Scientist: What surface of the target does this minibinder cover?

Colleague: A patch on a bacterial protein-tyrosine-phosphatase where strands, loops and a short helix meet, mixing charged and hydrophobic side chains. The structures and binding outcomes here are all computed, not measured.

Scientist: The target sequence is: MSNKINILFVCLGNICRSPLADGLMVHAIEQRGLDIYFSIDSAGTYAGHAGNRADERMRRTASSHGVELHSIARQFVKADFDLFDHIVVMDDSNYSNVERLAKNDNDRNKIFKLRSYDNQQSNKDVDDPYYGGMQGFENCFSVVNESVNNFLDFLVHENQINTNK

The 64-residue starting binder is: MSRREKEEIVDRLVREVREYARREGADASRAIRYLIELIGRYVEDPPDGSDITYEVRRRLRELL

Co-folded model of the target and the binder:
Amino acid sequence: MSNKINILFVCLGNICRSPLADGLMVHAIEQRGLDIYFSIDSAGTYAGHAGNRADERMRRTASSHGVELHSIARQFVKADFDLFDHIVVMDDSNYSNVERLAKNDNDRNKIFKLRSYDNQQSNKDVDDPYYGGMQGFENCFSVVNESVNNFLDFLVHENQINTNK
Amino acid sequence: MSRREKEEIVDRLVREVREYARREGADASRAIRYLIELIGRYVEDPPDGSDITYEVRRRLRELL
Repeated sequence: MSNKINILFVCLGNICRSPLADGLMVHAIEQRGLDIYFSIDSAGTYAGHAGNRADERMRRTASSHGVELHSIARQFVKADFDLFDHIVVMDDSNYSNVERLAKNDNDRNKIFKLRSYDNQQSNKDVDDPYYGGMQGFENCFSVVNESVNNFLDFLVHENQINTNK
Repeated sequence: MSRREKEEIVDRLVREVREYARREGADASRAIRYLIELIGRYVEDPPDGSDITYEVRRRLRELL
């Protein structure tokens, strides 16, 4: 029997961007009937929000689109390299901080920026909405939703999953 | 760390995570977080920890 494909989304605080990616990925997986193939979690490169729910503004934005965010913030740790198959970061700073903890090339090869799965832009960031206005959270939702679905399409194809869509 | 010692830790972690999942009704995400905590208690050195973590994941594929 093959293992599930374990996905970890990582941002700075694990209260805005990575909780959103987590919730949107779970939502997309459920909508496609793919629950048995994937396990999703999220973490942050900064531990200061550990134990907190996602930022209320991010939760409200996601909820207005029918998506509930259930994540509890935690710090990314070295063991995550062994427990997850894909470590998907939001920006270059997240990338550097996760890469610094990699033990070998096998670990490094798991790290990608979320927007590298966009069709036209391979190296764009998901900007941190924390200090922006309400439009910043809505823009973050739109970008992350598109990229998560592109990532799921990639995973389905790469792992030869038959969706019968 | 010897092969026997690694095997004993793996066996213990597998049992503890499986029991946690059964007792708490934990999904994969919660079970993973619990395993991370246990690894910190039982394994001092990350290189040895990787072997242990990988084998625990393999033995718990119905959960993780």

Each design mutates the parent, meaning the best binder so far. Does the version with A28H and I32Q improve on it?

Colleague: No, predicted binding declines. Both mutations put polar side chains in the binder's second helix, but neither design docks convincingly, so contacts cannot explain the difference. The start remains the parent.

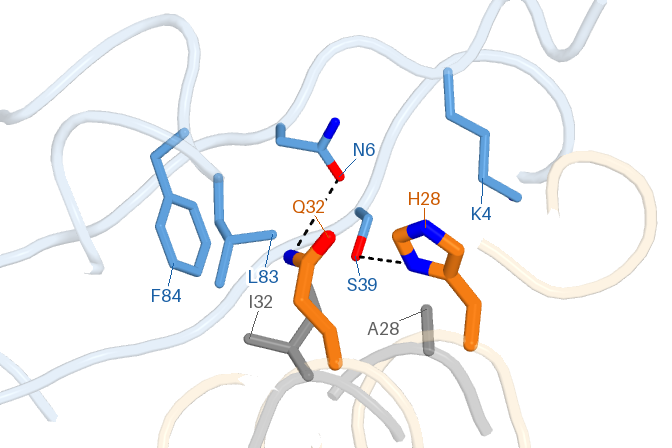
I32Q and A28H, with old side chains in gray, new ones in orange, and target Lys4, Asn6, Ser39, Leu83 and Phe84 in blue. Dashes in these pictures mark polar contacts in a single prediction; a bond that most other predictions lack is treated as absent in the text.

Scientist: After V10I, P47D and Y54V, how well does it bind?

Colleague: Far better, by prediction, and this becomes the parent. The binder now has a defined placement, with Val54 in its third helix against target Asp82. Its Ile10 and Asp47 make no lasting contact, though no single mutation can take the credit.

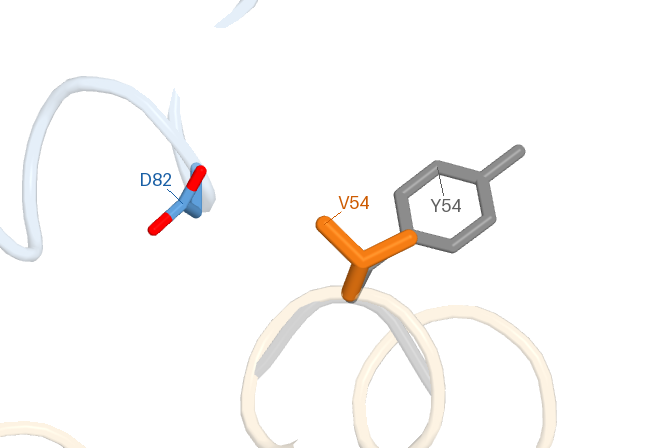
Y54V with target Asp82.

Scientist: How is binding affected by A28S, R57Y and L64Y?

Colleague: Very negatively in the prediction, so none is kept. The parent's Ala28 touches target Lys4, its Arg57 pairs with target Asp85, and its Leu64 backbone hydrogen-bonds to target Asn3. The variant has no reliable placement, perhaps partly because tyrosine cannot replace that salt bridge.

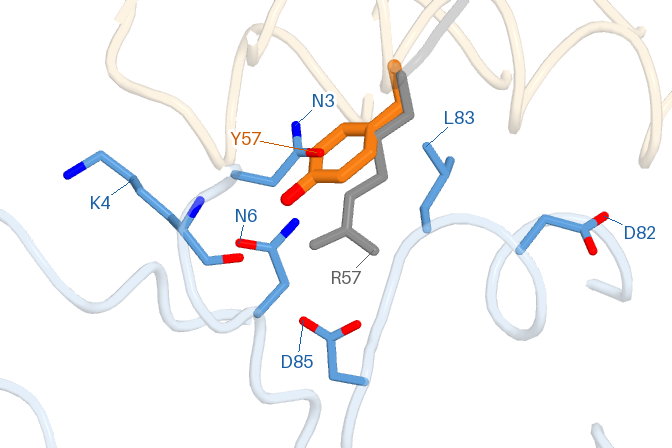
R57Y laid onto the parent's pose, with target Asn3, Lys4, Leu83 and Asp85.

Scientist: True or false: T53A with V54R would favor binding.

Colleague: True, as predicted, and both join the parent. Binder Ala53 keeps threonine's contact with target Leu83 but leaves target Asp82, where binder Arg54 adds a salt bridge despite the nearby positive charge of target Lys103. The second helix also gains contacts with target Ser39, Asp41 and Leu83, while some with target Asn3 and Lys4 disappear. The charge pairing plausibly helps, but the two mutations arrive together.

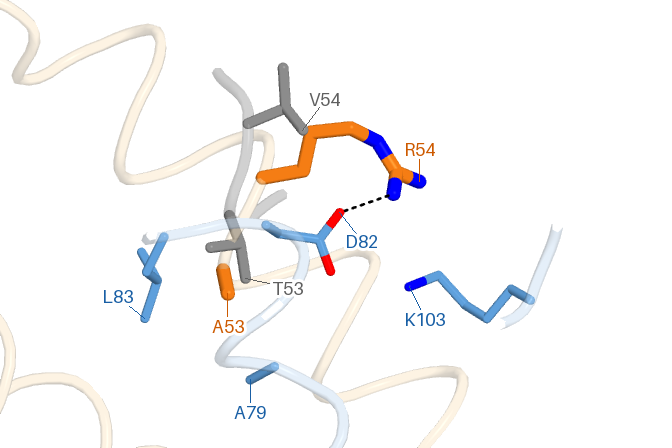
T53A and V54R with target Ala79, Asp82, Leu83 and Lys103.

Scientist: Does the version with A28Y, R33K and S50W improve on this parent?

Colleague: No, predicted binding falls steeply, and the docking becomes uncertain. The parent's Arg33 pairs with target Asp41 and hydrogen-bonds to the target backbone at Ser42 and Ile72, a network lysine may struggle to reproduce. Its Ser50 hydrogen-bonds to target Asp82 and Lys103, where tryptophan may not fit.

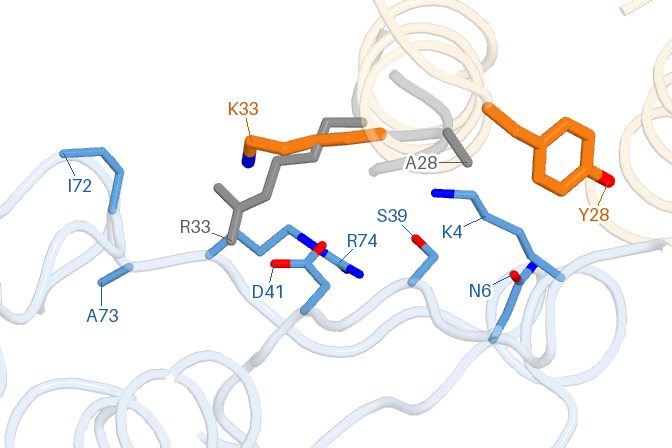
R33K and A28Y laid onto the parent's pose, with target Lys4, Ser39, Asp41 and Ile72.

Scientist: After K6R, R54K and R58D, how well does it bind?

Colleague: Much less well, the prediction says. Binder Lys54 still touches target Asp82 but forms no salt bridge, and binder Pro46 leaves target Lys78. Positions 6 and 58 have no stable target contacts before or after. Positive charge alone may be insufficient at 54.

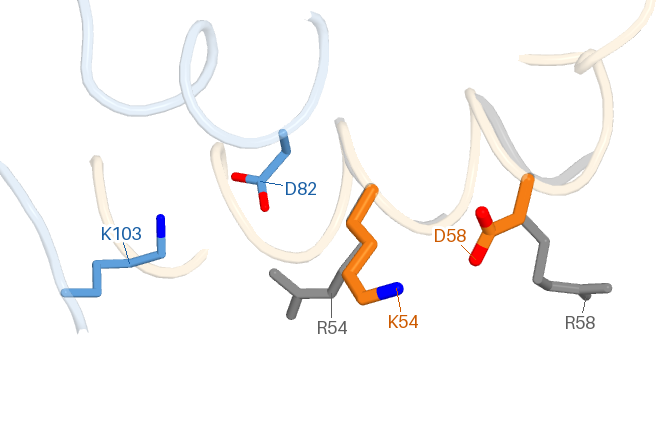
R54K and R58D with target Asp82 and Lys103.

Scientist: How is binding affected by I36Q, P46Y and R57Y?

Colleague: It is predicted to suffer badly, with no clear binding mode. The parent's Ile36 and Arg57 both rest on target Leu83, and its Pro46 on target Lys78. Putting a polar group beside that leucine while removing the partner of target Asp85 could explain the loss.

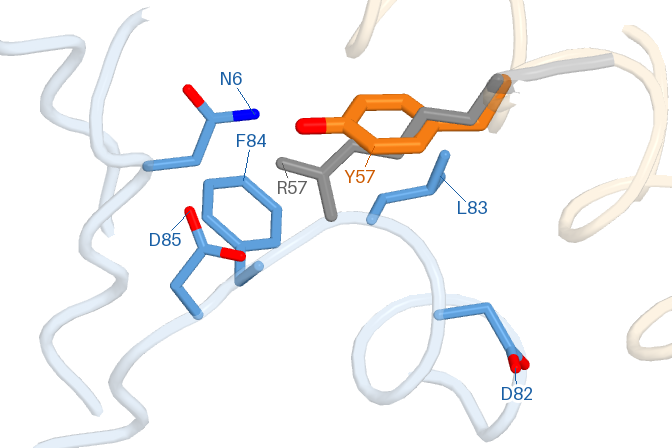
R57Y laid onto the parent's pose, with target Asp82, Leu83 and Asp85.

Scientist: True or false: L35F, R54N and R57M would favor binding.

Colleague: False; they are expected to disfavor it strongly. The binder gives up the arginines paired with target Asp82 and Asp85, and its Leu35, which touches target Leu83, becomes bulkier. No dependable pose emerges to show which matters most.

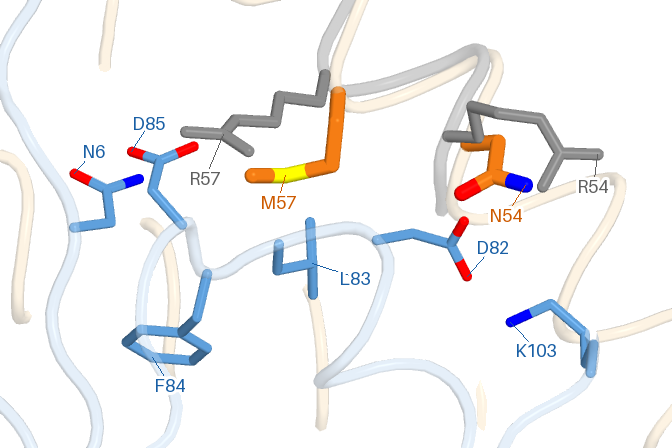
R57M and R54N laid onto the parent's pose, with target Asp82, Leu83 and Asp85.

Scientist: Is binding improved in the version with I32M, A53Y and R54N?

Colleague: No, modelled binding is far weaker and the placement unresolved. The parent's Ile32 lies against target Leu83 and Phe84, with its small Ala53 also on that leucine. Tyrosine may crowd this spot, and asparagine cannot keep the salt bridge to target Asp82.

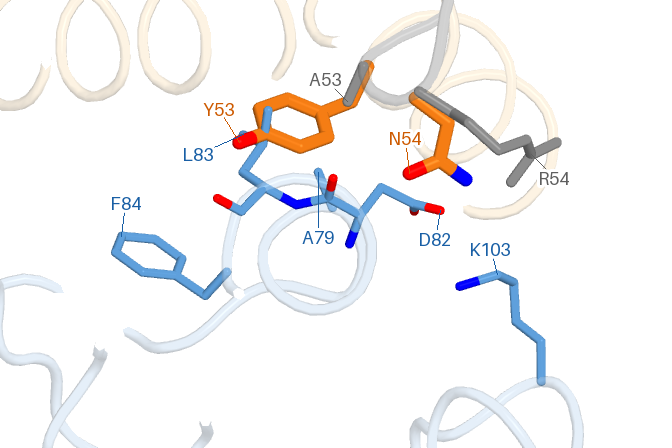
A53Y and R54N laid onto the parent's pose, with target Ala79, Asp82 and Leu83.

Scientist: After R33A and E62D, how well does it bind?

Colleague: Less well than the parent, by prediction. Binder Ala33 only grazes target Asp41, losing arginine's salt bridge and hydrogen bonds. Position 62 gives up just a faint contact with target Met1, so R33A seems the likelier cause.

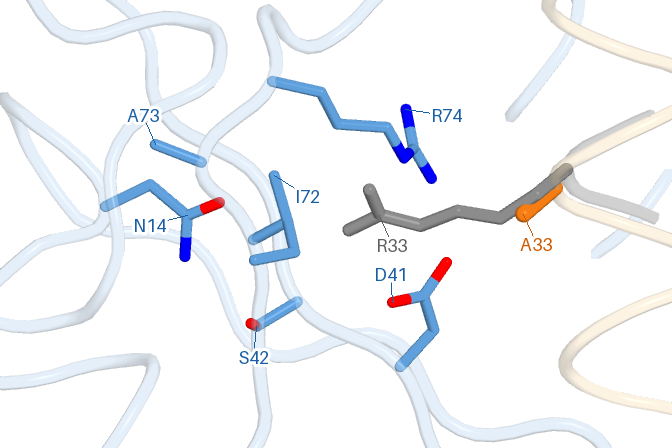
R33A with target Asp41, Ser42, Ile72 and Arg74.

Scientist: How is binding affected by R33A combined with I36V and R57S?

Colleague: Very negatively, as computed, and the binder finds no settled position. The mutations remove the partners of target Asp41 and Asp85 and shorten a side chain covering target Leu83, probably loosening both contacting helices at once.

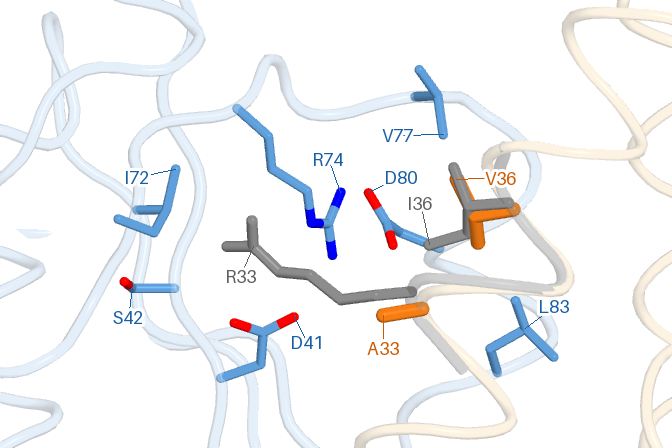
R33A and I36V laid onto the parent's pose, with target Asp41, Arg74 and Leu83.

Scientist: True or false: I32R, S50Y and R54Y would favor binding.

Colleague: False; predicted binding is far worse. Yet binder Arg32 keeps the contacts with target Leu83 and Phe84 and hydrogen-bonds to target Ser39, binder Tyr50 bonds to target Asp107, and binder Asp51 pairs with target Lys103. Target Asp82, however, loses its salt bridge from 54 and hydrogen bond from 50. The new contacts apparently do not compensate.

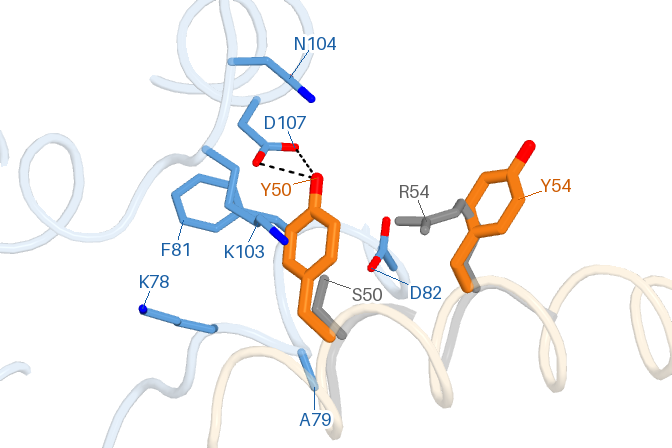
S50Y and R54Y with target Lys78, Asp82, Lys103 and Asp107.

Scientist: Does the version with D47E and R54K bind better than the parent?

Colleague: No, predicted binding declines. Both charges are preserved, yet binder Glu47 loses aspartate's salt bridge to target Lys78, and binder Lys54 again touches target Asp82 without pairing. Hydrogen bonds from binder Ser29 and Arg57 to the target backbone also go. Side-chain geometry seems to matter alongside charge.

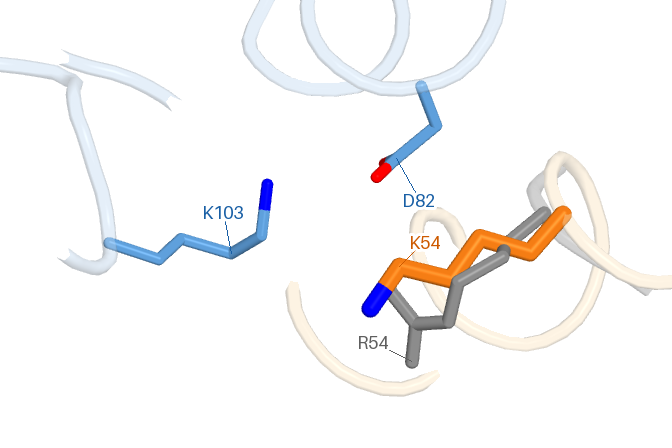
R54K with target Asp82 and Lys103.

Scientist: After D47E, S50Y and A53Y, how well does it bind?

Colleague: Far less well in the prediction, and in a different pose. Binder Glu47 does pair with target Lys78 here, but binder Tyr50 lacks serine's hydrogen bonds, and position 53 moves from target Leu83 to Ala79. The two rings may force the helix to shift.

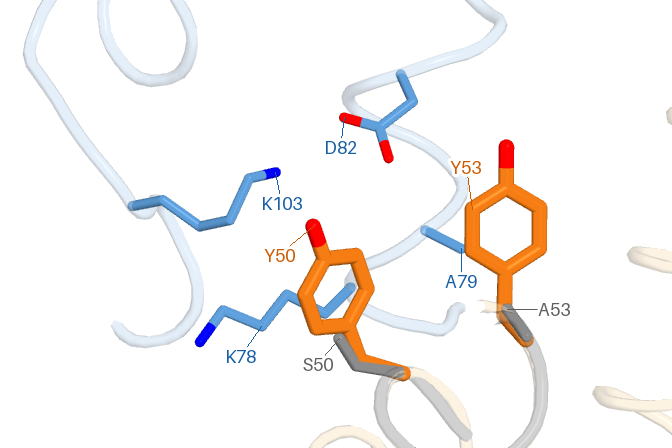
S50Y and A53Y, with the parent laid onto the new pose, beside target Lys78, Ala79, Asp82 and Lys103.

Scientist: How is binding affected by A28L and S50A?

Colleague: The predicted loss is large. Binder Leu28 sits more fully against target Lys4 and Ser39, but binder Ala50 lacks the hydroxyl that bonds to target Asp82 and Lys103, and binder Ser29 loses its bond to target Ile40. Added packing seems a poor trade for these hydrogen bonds.

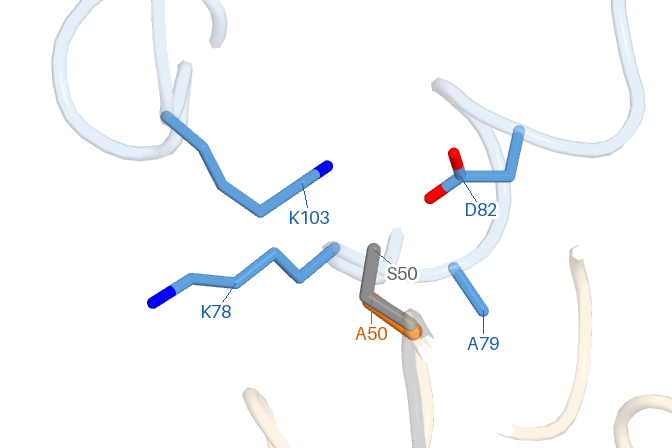
S50A with target Lys78, Ala79, Asp82 and Lys103.

Scientist: True or false: A28E with R33D would favor binding.

Colleague: False; computed binding drops sharply, leaving no trustworthy pose. An aspartate replaces the binder arginine paired with target Asp41, so attraction presumably turns to repulsion. The parent's Ala28 only brushes the target, and glutamate's role there is unclear.

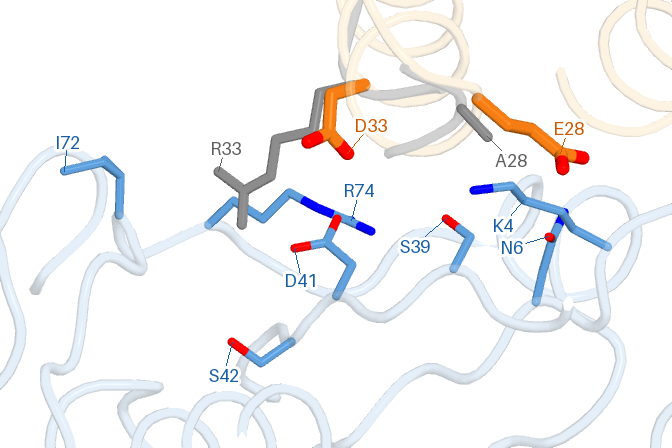
R33D and A28E laid onto the parent's pose, with target Lys4, Ser39, Asp41 and Arg74.

Scientist: Does the version with S29Q and R57N improve binding?

Colleague: No, it is predicted to be much weaker. Binder Asn57 still reaches target Leu83 and the backbone of target Asp82, but the salt bridge to target Asp85 is gone. Binder Gln29 swaps bonds with target Ser39 and Ile40 for one with Asp41, and binder Leu64 releases target Asn6. Either mutation could be responsible.

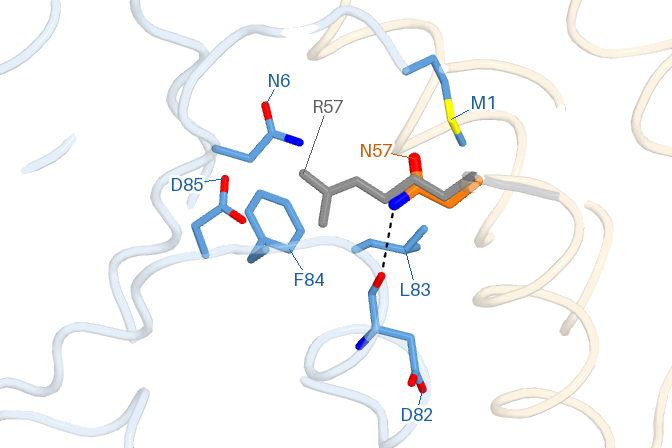
R57N with target Asn6, Asp82, Leu83 and Asp85.

Scientist: After S29T and R61P, how well does it bind?

Colleague: Less well, as modelled. Binder Thr29 still hydrogen-bonds to target Ser39 and Ile40, and position 61 goes from grazing target Asn3 to touching target Met1. The contacts explain little, though proline may distort the third helix.

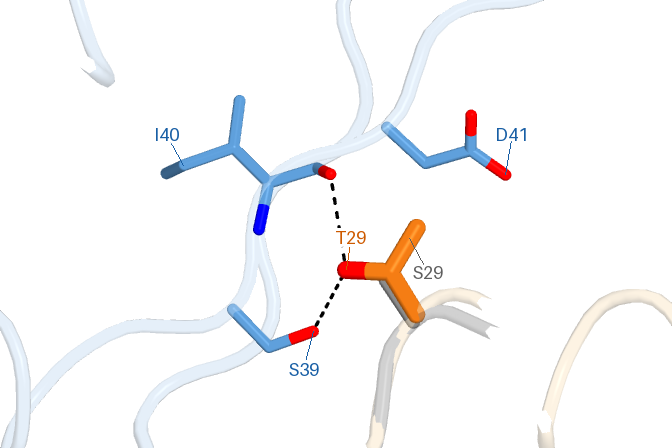
S29T with target Ser39, Ile40 and Asp41.

Scientist: How is binding affected by R33I, I36V and R57Q?

Colleague: Very negatively, by prediction, with no convincing docking. Neither isoleucine nor glutamine can replace the salt bridges to target Asp41 and Asp85, and valine may cover target Leu83 less fully.

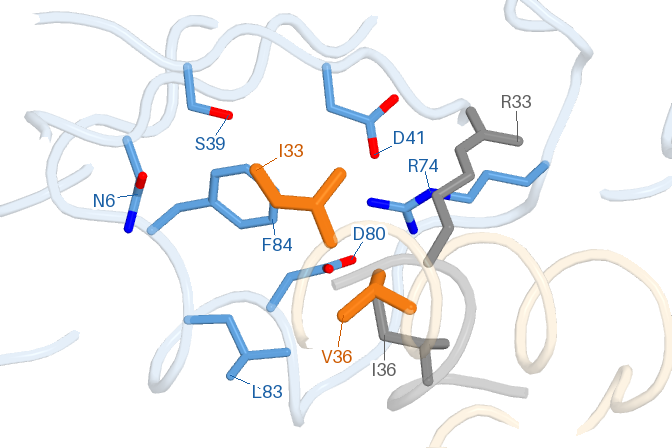
R33I and I36V laid onto the parent's pose, with target Asp41, Arg74 and Leu83.

Scientist: Which design is best overall?

Colleague: The one carrying V10I, P47D, T53A and Y54R, the last by way of valine. It has a confidently modelled interface and is predicted to bind far better than the start. Its sequence is: MSRREKEEIIDRLVREVREYARREGADASRAIRYLIELIGRYVEDPDDGSDIAREVRRRLRELL

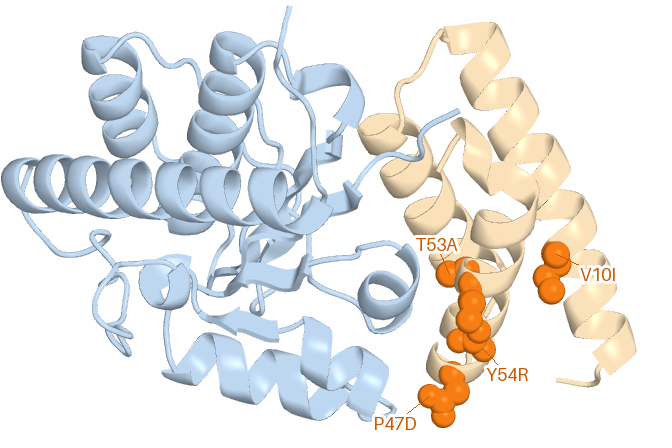
The whole complex, with the target pale blue, the binder pale orange, and side chains that differ from the start as orange spheres.

Scientist: So what does this target want from a binder?

Colleague: The predictions favor hydrophobic cover over target Leu83 from binder Ile32, Leu35, Ile36 and a small Ala53. Around it they favor salt bridges: binder Arg33, Arg54 and Arg57 meet target Asp41, Asp82 and Asp85 respectively, and binder Asp47 meets target Lys78. Small polar residues complete the fit, with binder Ser29 bonding to target Ser39 and Ile40, and binder Ser50 to target Asp82 and Lys103.

They disfavor designs that replace those arginines, even with lysine at 33 or 54, put aromatic rings at 50 or 53, remove the hydroxyl at 50, or place proline at 61. Since the mutations come in groups, each preference for a single position remains an inference.